# Design review of a nanobody against a DUF4440 domain-containing protein

The starting design is a 114-residue nanobody (VHH) that lies across several strands of a DUF4440 domain-containing protein from Micromonosporaceae, reaching a helix and a loop beside them. Read every effect on binding as a prediction, drawn from structures that are themselves computed rather than measured.

Target sequence: MPGAHTRHTMGGKRKESRRDSAMTISAASRPVSADDQASVLRFIQKITDSWNANEAEPLCEVYADDASILLPGAILKGRPTITEWMAAAFAGKWKGTHVLGHPLEYRYITDDVLLVVTHGGAYRPGATEVPVEHAIRGMWLFIRDDSEVGWTITAYANTPVFGTIELPETHLQ

Starting design: QVQLVESGGGLVQVGGSLRLSCVVSGSVSTIFAMGWYRQAPGKRREMVADIFSNGIRIYAGSVKGRFTISRDNAKKTSYLQMNNVKPEDTGVYYCRLYSYGSYWGQGTQVTVSS

Computed backbone of the complex, before any changes:
Amino acid sequence: MPGAHTRHTMGGKRKESRRDSAMTISAASRPVSADDQASVLRFIQKITDSWNANEAEPLCEVYADDASILLPGAILKGRPTITEWMAAAFAGKWKGTHVLGHPLEYRYITDDVLLVVTHGGAYRPGATEVPVEHAIRGMWLFIRDDSEVGWTITAYANTPVFGTIELPETHLQ
Amino acid sequence: QVQLVESGGGLVQVGGSLRLSCVVSGSVSTIFAMGWYRQAPGKRREMVADIFSNGIRIYAGSVKGRFTISRDNAKKTSYLQMNNVKPEDTGVYYCRLYSYGSYWGQGTQVTVSS
């Protein structure tokens, strides 16, 4: 950190920086900046454009090398595995689909780690709506980096917006 | 300062219709989507419908086929047309705006009576 700046380090500010605890958790309670929100929205648009072209390789450039993705029916680790899986999906069940979505919330985990919750889903060109069974909420973990976009995705998971998890019946209920 | 003002709530008979409106006032540079949520007494606020800037809509399963969301971009207004209302549609309906941030209206009461 000797070159710092500015992210507290400190401080400086002073030579002493507060970084305080090793976890930099203090940033987690503050509003996400307009600049960071805008950059994440541009990132999400890039993902949308790549999906809508049904092109797995450009889409998967957004993921970190060691990213983890949790989708209904799949646990994927690492960009090569994610890319191969998504290419197969675009050749099958995702063929011809478009997606859309928007952030519902942004939250700093640290100054360089951003959690975003999104709402959206998949639809086919010419449709007027996302089918109920294809509406999803996503949770994205973004890591700030030196790329042109400024972020990479280290983790993503989604869940259907509508539906319940069936639990085992019990004799007490 | 961005404000969302709902209107159109009130009392409606089962099977009837009601139209809610939400007008955005103030400066907002980009609207990515507009939506409606509702909250019945003792329940969590739940999504009812969203409409995105490209016109694509998302509906809750419980309202699909009965409710229609639309928007007028020139007026910065969203509408929720509620048809064939049921008692479980009773609640406070909140407009939501998705921009570089998320904004909520104050809510408008809808009460479905038999």

Numbering runs sequentially along each chain and follows no antibody scheme. The binder's CDR2 covers target Leu100 to His102, hydrogen-bonds to His119 and Tyr123, and pairs backbone to backbone with the target loop at Thr128 and Val130. CDR3 spans target His102 and Leu104 and the helix bearing Gln37, Ala38 and Leu41, which CDR1 also touches. In the framework, binder Met47 and Ala60 rest against target Phe162, and binder Lys64 forms a salt bridge with target Glu129.

1. D50A+N54T replaces binder Asp50, which hydrogen-bonds to target His119, and binder Asn54, which hydrogen-bonds to target Tyr123. Predicted affinity decreases sharply, and the starting design remains the incumbent. The candidate cannot be placed reliably on the target. Alanine cannot make the aspartate's bond and threonine has less reach than asparagine, so either replacement could contribute.

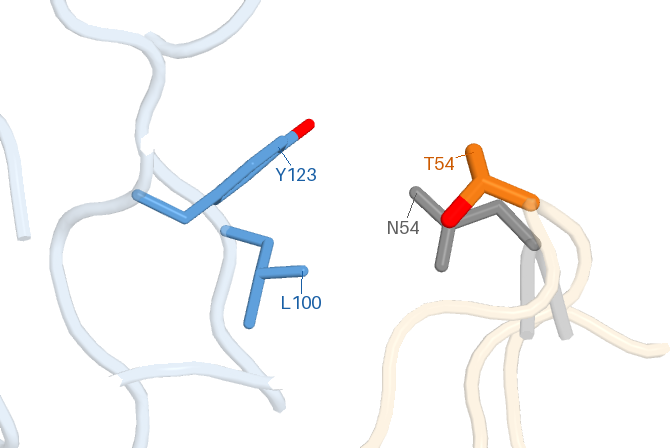
The N54T replacement, with the old side chain in gray, the new one in orange, and target Leu100 and Tyr123 in blue. Dashes in these pictures mark polar contacts in a single prediction; the text counts only contacts that most of the models share.

2. S99L enlarges binder Ser99, a CDR3 residue that only grazes target Leu41. The modelled interface is essentially unchanged in quality, and the replacement is not kept. The leucine brushes target Gln37, Leu41 and Tyr106, while binder Phe32 gains target His102 and binder Tyr100 loses target Leu41. The added bulk apparently finds no snug place to sit.

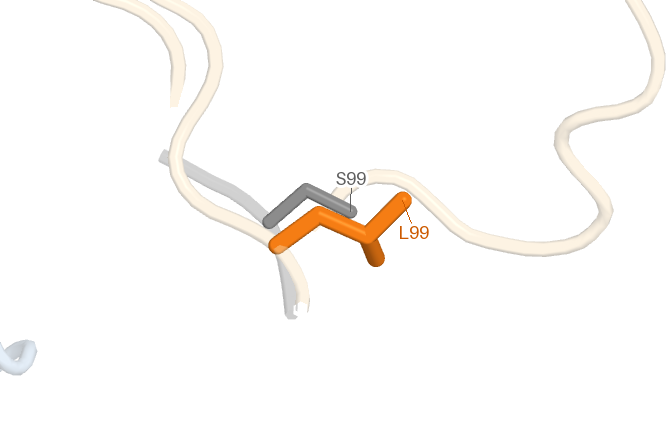
The S99L replacement, with no target residue near enough to be drawn.

3. I56W+I58M alters binder Ile56, which nestles among target Leu100, Tyr123, Thr128 and Glu129, and binder Ile58, which lies against target Gly120 and Val130. The modelled interface deteriorates severely. No dependable pose emerges. Tryptophan may be too large for the space at position 56, although its effect cannot be separated from the methionine's.

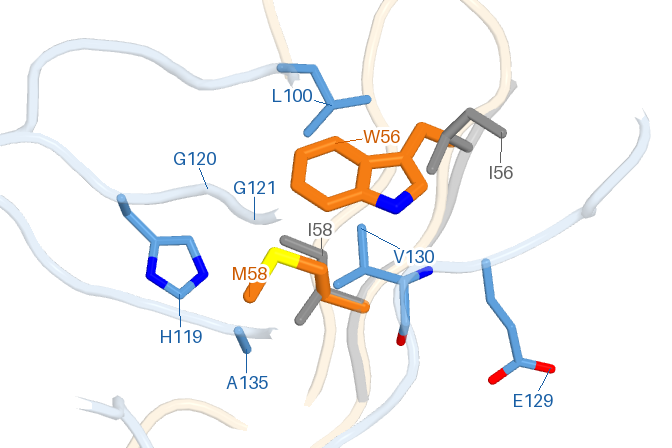
I56W+I58M laid onto the incumbent's pose, with target residues including Leu100, Gly120, Glu129 and Val130.

4. D50G removes the side chain of binder Asp50, the hydrogen-bond partner of target His119. Predicted affinity decreases, so aspartate stays. The candidate's position on the target is uncertain. The likely cost is the loss of a polar partner for histidine, perhaps together with a looser binder backbone.

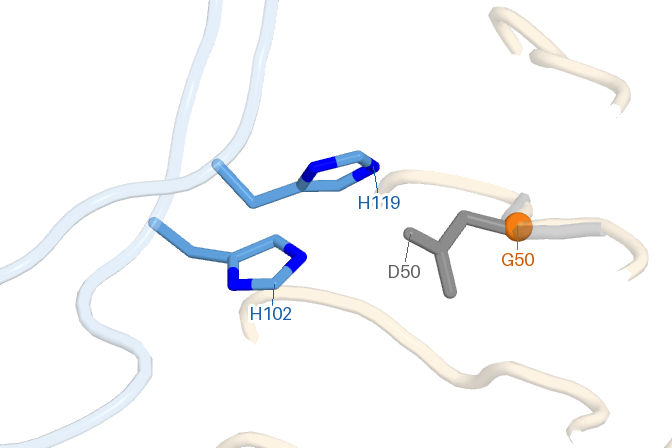
D50G superimposed on the incumbent's pose, beside target His102 and His119.

5. F32T+Y59H exchanges binder Phe32, which touches target Leu41, and binder Tyr59, which leans on target Glu129. The modelled interface improves, and this candidate becomes the incumbent. The threonine still meets Leu41, the histidine now hydrogen-bonds to Glu129, and binder Tyr100 gains contact with target Gln37. Giving the carboxylate a hydrogen-bond donor plausibly helps, but neither replacement is tested alone.

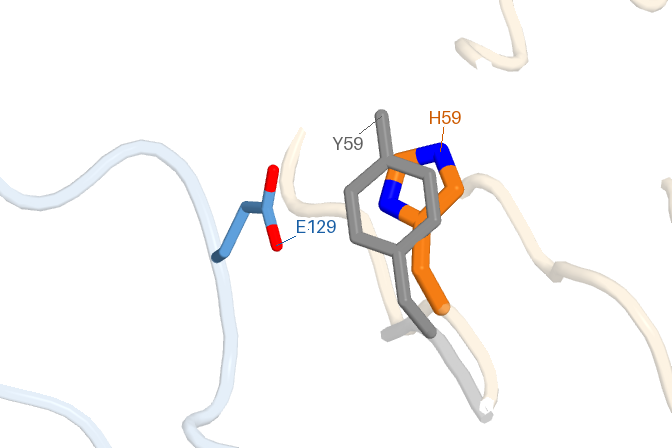
The Y59H replacement next to target Glu129.

6. I56G strips binder Ile56 of the side chain that contacts target Leu100, Tyr123, Thr128 and Glu129. The result is a large decrease in predicted affinity. The model offers no trustworthy placement. Glycine probably leaves a gap where isoleucine bridges the target's strands and loop.

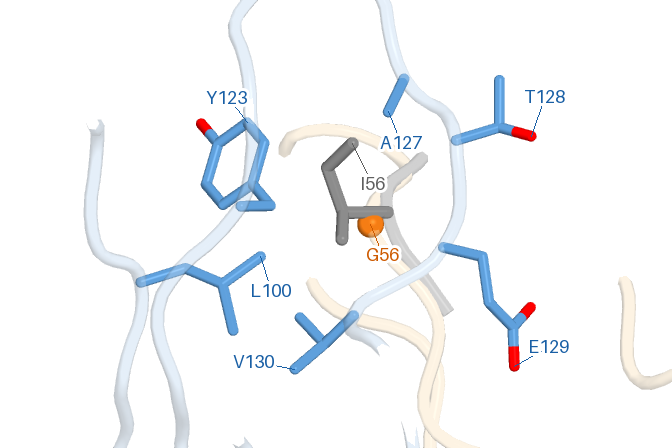
The I56G replacement among target Leu100, Tyr123 and Ala127 to Val130.

7. F52I puts a branched aliphatic side chain in place of binder Phe52, whose ring covers target Leu100, Gly101 and His102. The modelled interface deteriorates markedly. With no reliable pose, the new contacts are unknown. A target glycine leaves the strand's backbone accessible, and a flat ring may fit that surface in a way isoleucine cannot.

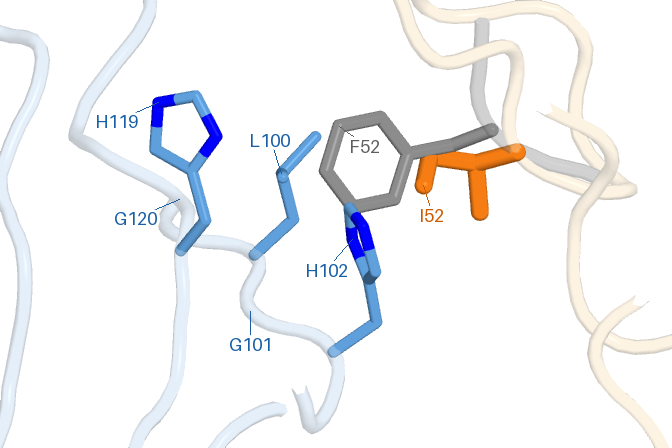
The F52I replacement with target Leu100 to His102, His119 and Gly120.

8. F52H gives the same binder position, where phenylalanine spans target Leu100 to His102, a smaller and more polar ring. Predicted affinity holds about level, and the incumbent keeps Phe52. The histidine retains only target Leu100, while binder Asp50 gains a hydrogen bond to target His102 and binder Tyr100 stops packing against target Gln37. Set beside F52I, this suggests that ring shape matters more here than hydrophobicity.

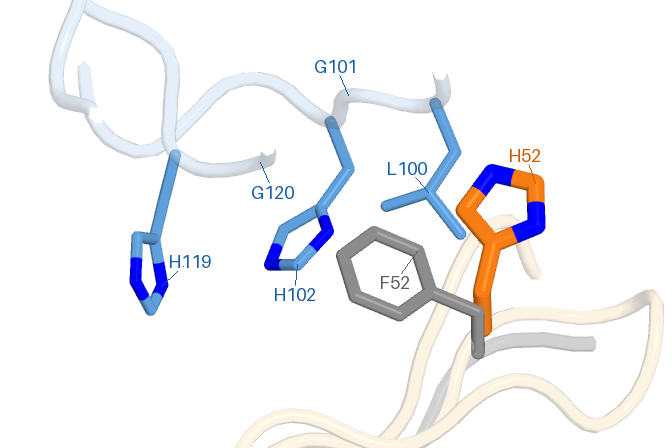
The F52H replacement with target Leu100 to His102, His119 and Gly120.

9. Y100V shrinks binder Tyr100, which lies along target Gln37, Ala38 and Leu41 and hydrogen-bonds to Gln37 through its backbone. Predicted affinity increases, and the replacement is carried forward. The valine sits against target Ala34 and Ala38, and binder Lys64 regains a contact with target Val132. A compact hydrophobic group seems to suit this alanine patch well enough to outweigh the contacts given up.

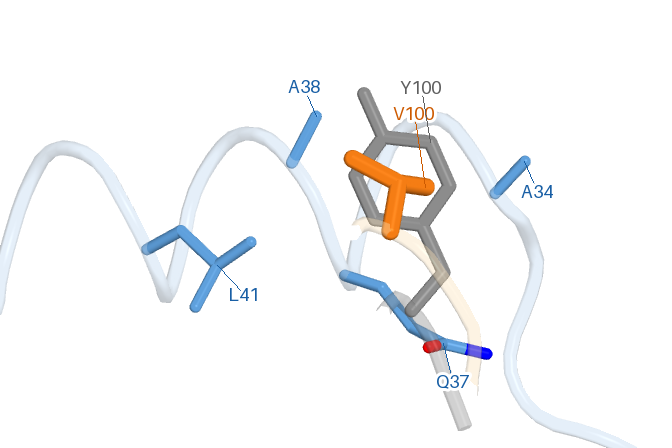
The Y100V replacement beside target Ala34, Gln37, Ala38 and Leu41.

10. I56L moves the branch point of binder Ile56, which is in contact with target Leu100, Tyr123, Thr128 and Glu129. The modelled interface deteriorates, and isoleucine is retained. Leucine reaches all the same residues and adds target Ala127, so the contacts do not explain the loss. Isoleucine's branching close to the backbone may fit more closely or better support the extended shape of CDR2.

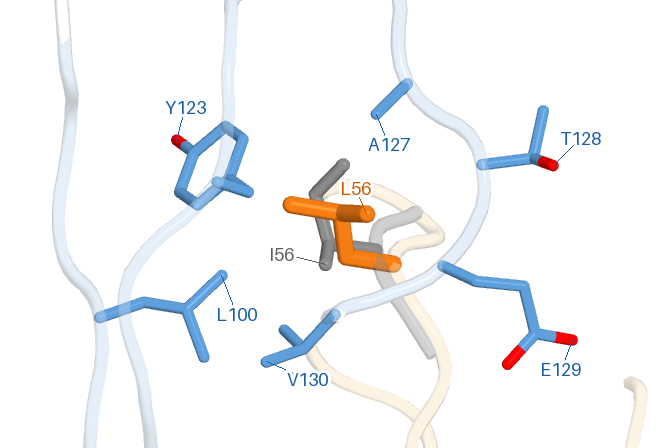
The I56L replacement among target Leu100, Tyr123 and Ala127 to Val130.

11. S99G deletes the side chain of binder Ser99, which makes only glancing contact with target Leu41. The modelled interface improves, giving a new incumbent. The glycine backbone hydrogen-bonds to target Tyr106, while binder Thr32 picks up target Leu41 again and binder Val100 reaches target Gln37. Glycine's conformational freedom probably lets CDR3 settle in a way that serine and leucine do not allow.

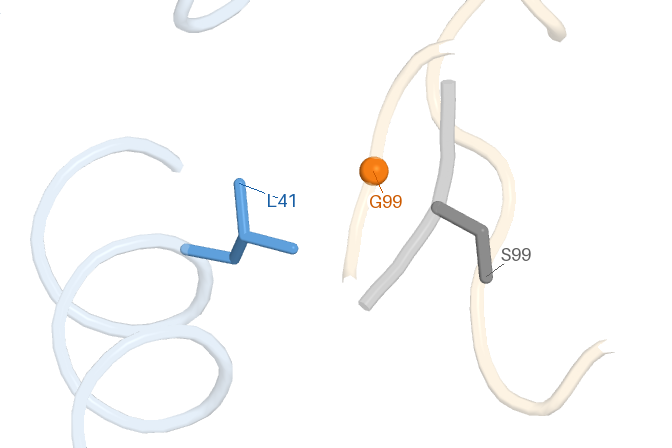
The S99G replacement near target Leu41.

12. N54D+R57F changes binder Asn54, hydrogen-bonded to target Tyr123, and binder Arg57, whose backbone pairs with target Thr128 and Val130. Predicted affinity decreases, and both replacements are dropped. The aspartate scarcely reaches Tyr123, whereas the phenylalanine preserves the backbone pairing and rests on target Thr128 and Glu129. The lost hydrogen bond may be responsible, as may a more negative CDR2 near Glu129, to which both replacements contribute.

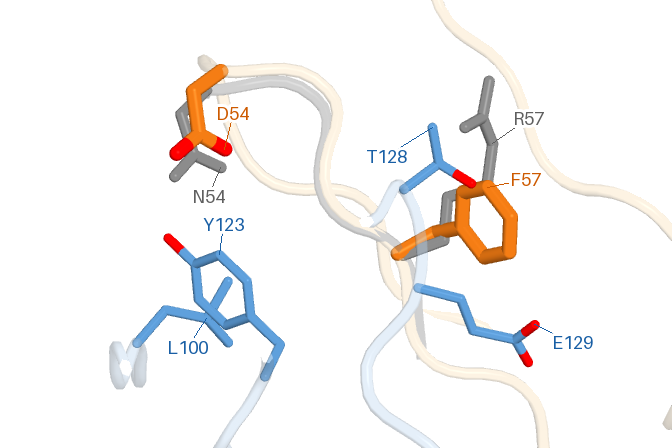
N54D+R57F with target Leu100, Tyr123, Thr128 and Glu129.

13. I58F+R96V replaces binder Ile58, by now touching target His119, Gly120 and Val130, and binder Arg96, which hydrogen-bonds to the backbone of target Leu104. Predicted affinity increases, and both replacements enter the incumbent. The phenylalanine lies against target His119, Val132 and Ala135, the valine makes no lasting target contact, and binder Tyr98 gains target Pro103. Binder Thr32 loses target Leu41, and binder Asp50 gives up its bond to His119 but has one to target His102. Fuller packing by the ring is a plausible cause, though removing the arginine may also matter.

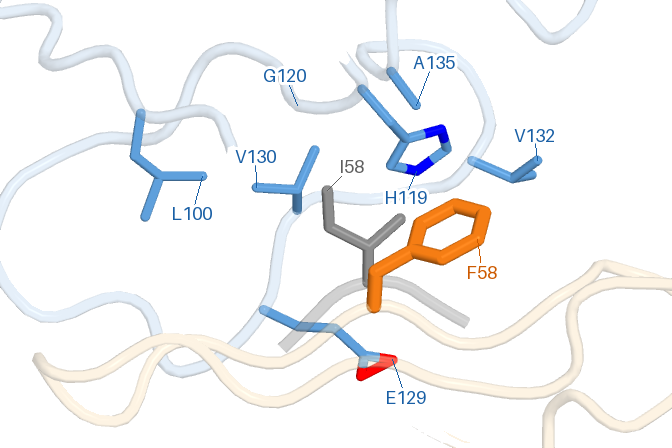
The I58F replacement with target residues including His119, Val130, Val132 and Ala135.

14. F52E+R57M exchanges binder Phe52, which lies over target Leu100 to His102, and binder Arg57, the backbone partner of target Thr128 and Val130. The modelled interface deteriorates. The glutamate touches Leu100 and hydrogen-bonds to His102, while binder Asp50 loses its own bond to that histidine. The methionine keeps the pairing and contacts target Thr128 and Glu129. Binder Thr32 recovers target Leu41, but binder Tyr98 loses target Pro103. The glutamate seems to trade one hydrogen bond for another at the cost of the ring, though the methionine may share responsibility.

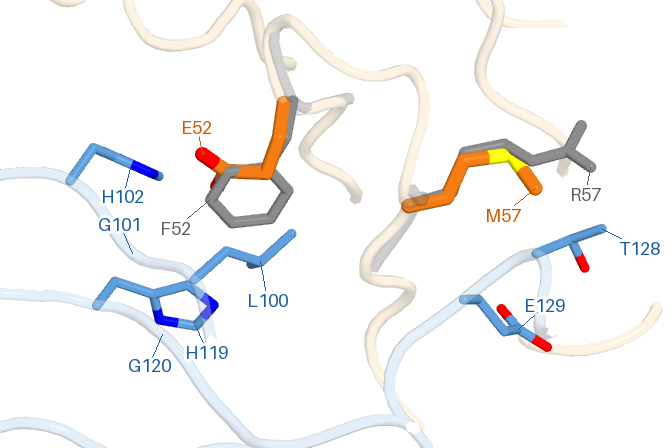
F52E+R57M with target residues including Leu100, His102, Thr128 and Glu129.

15. Y98R puts a positive charge at binder Tyr98, which rests on target His102, Pro103 and Leu104. There is no appreciable change in predicted affinity, and tyrosine stays. Arginine maintains contact with His102 and Leu104 but not Pro103. Its long chain and flat tip can probably cover much of the same surface.

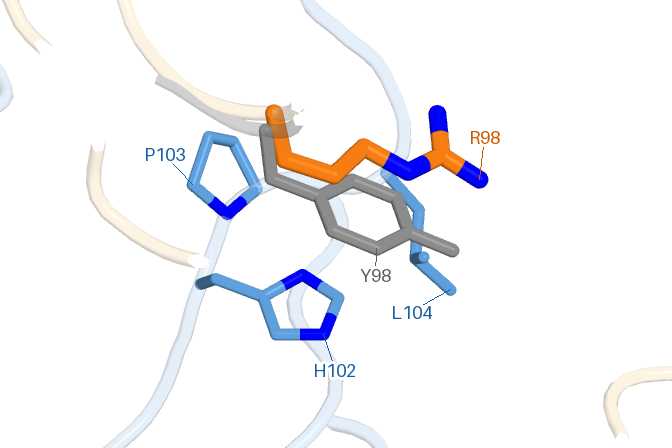
The Y98R replacement beside target His102, Pro103 and Leu104.

16. G99Q adds a side chain to binder Gly99, whose backbone hydrogen-bonds to target Tyr106. Predicted affinity decreases steeply. The glutamine has no stable target contact, binder Phe58 loses target Val132, and binder Tyr98 loses target Pro103. Since serine and leucine perform alike in an earlier design, the likely cause is the loss of a loop shape that depends on glycine, more than bulk as such.

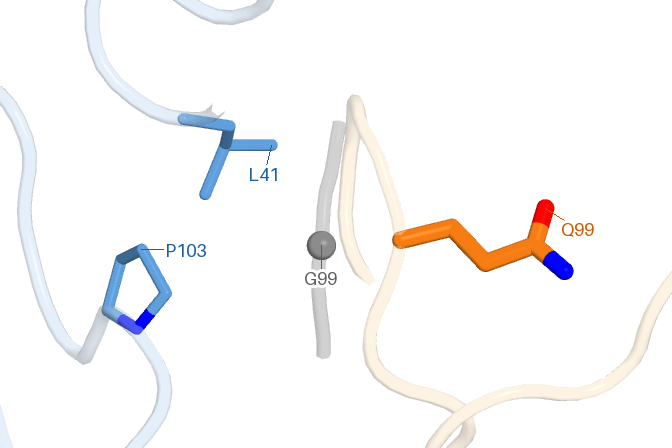
The G99Q replacement with target Leu41 and Pro103.

17. R57N shortens and neutralizes binder Arg57, which bonds through its backbone to target Thr128 and Val130. The modelled interface deteriorates, leaving arginine in place. The pairing survives and the asparagine touches target Glu129. Binder Thr32 gains target His102, but binder Asn54 loses its bond to target Tyr123. Every candidate lacking this arginine fares worse despite intact pairing, which suggests that its charge near Glu129, or its support of CDR2, is useful.

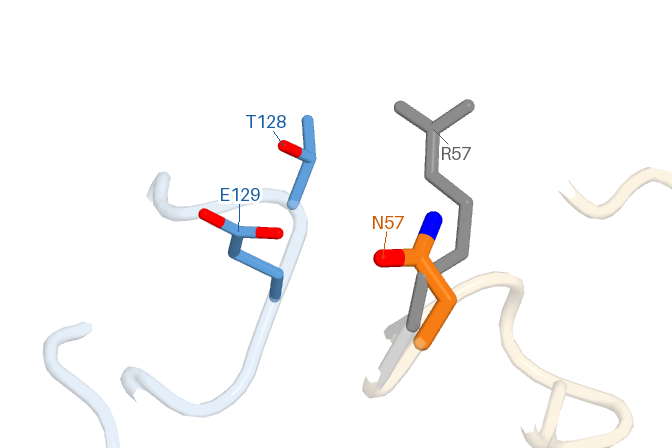
The R57N replacement next to target Thr128 and Glu129.

18. A33L+F52L places leucines at binder Ala33, which touches target His102, and binder Phe52, which covers target Leu100 to His102. The modelled interface deteriorates greatly. Binder Leu33 reaches target His102 and His119, while binder Leu52 keeps target Leu100 and His102 but misses Gly101. Binder Asp50 shifts from His102 to His119, binder Met47 moves from His119 to target Phe162, and binder Arg57 adds a bond to the backbone of target Thr128. Crowding around the histidines and loss of the flat ring are both plausible causes.

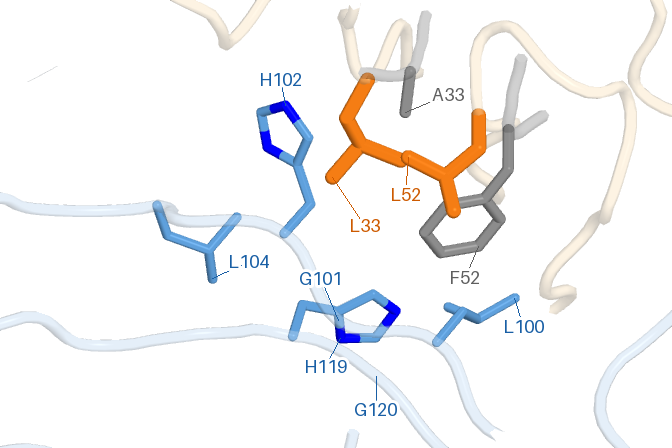
A33L+F52L with target Leu100 to His102, Leu104, His119 and Gly120.

The best design overall is candidate 13, which carries F32T+I58F+Y59H+R96V+S99G+Y100V. Its predicted affinity is far higher than that of the starting design, and its interface is modelled with confidence.

Final design: QVQLVESGGGLVQVGGSLRLSCVVSGSVSTITAMGWYRQAPGKRREMVADIFSNGIRFHAGSVKGRFTISRDNAKKTSYLQMNNVKPEDTGVYYCVLYGVGSYWGQGTQVTVSS

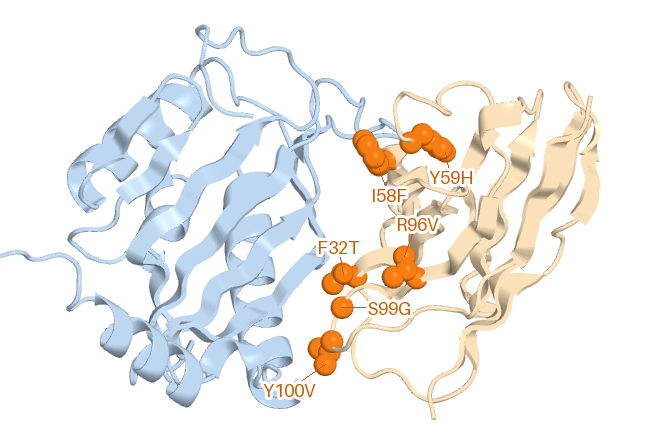
The whole final complex, with the target in pale blue, the binder in pale orange and the side chains that differ from the start as orange spheres.

The predictions favor a binder anchored through CDR2. They call for a flat ring at position 52 over the target strand at Leu100, with phenylalanine and histidine about equal, and for isoleucine at 56 among target Leu100, Tyr123 and the adjoining loop. Around these, binder Asp50 bonds to a target histidine, binder Asn54 to target Tyr123, and the backbone of binder Arg57 to target Thr128 and Val130. Phenylalanine at 58 against target His119, Val132 and Ala135 and histidine at 59 facing target Glu129 also appear favorable, although each arrives alongside another replacement.

In CDR3, the predictions favor tyrosine or arginine at 98 across target His102 and Leu104, glycine at 99 to bring the backbone to target Tyr106, and a compact hydrophobic residue such as valine at 100 against the target helix. They argue against stripping the side chain from 50, using a non-aromatic residue at 52, changing the size or branching at 56, removing the arginine at 57, and restoring a side chain at 99.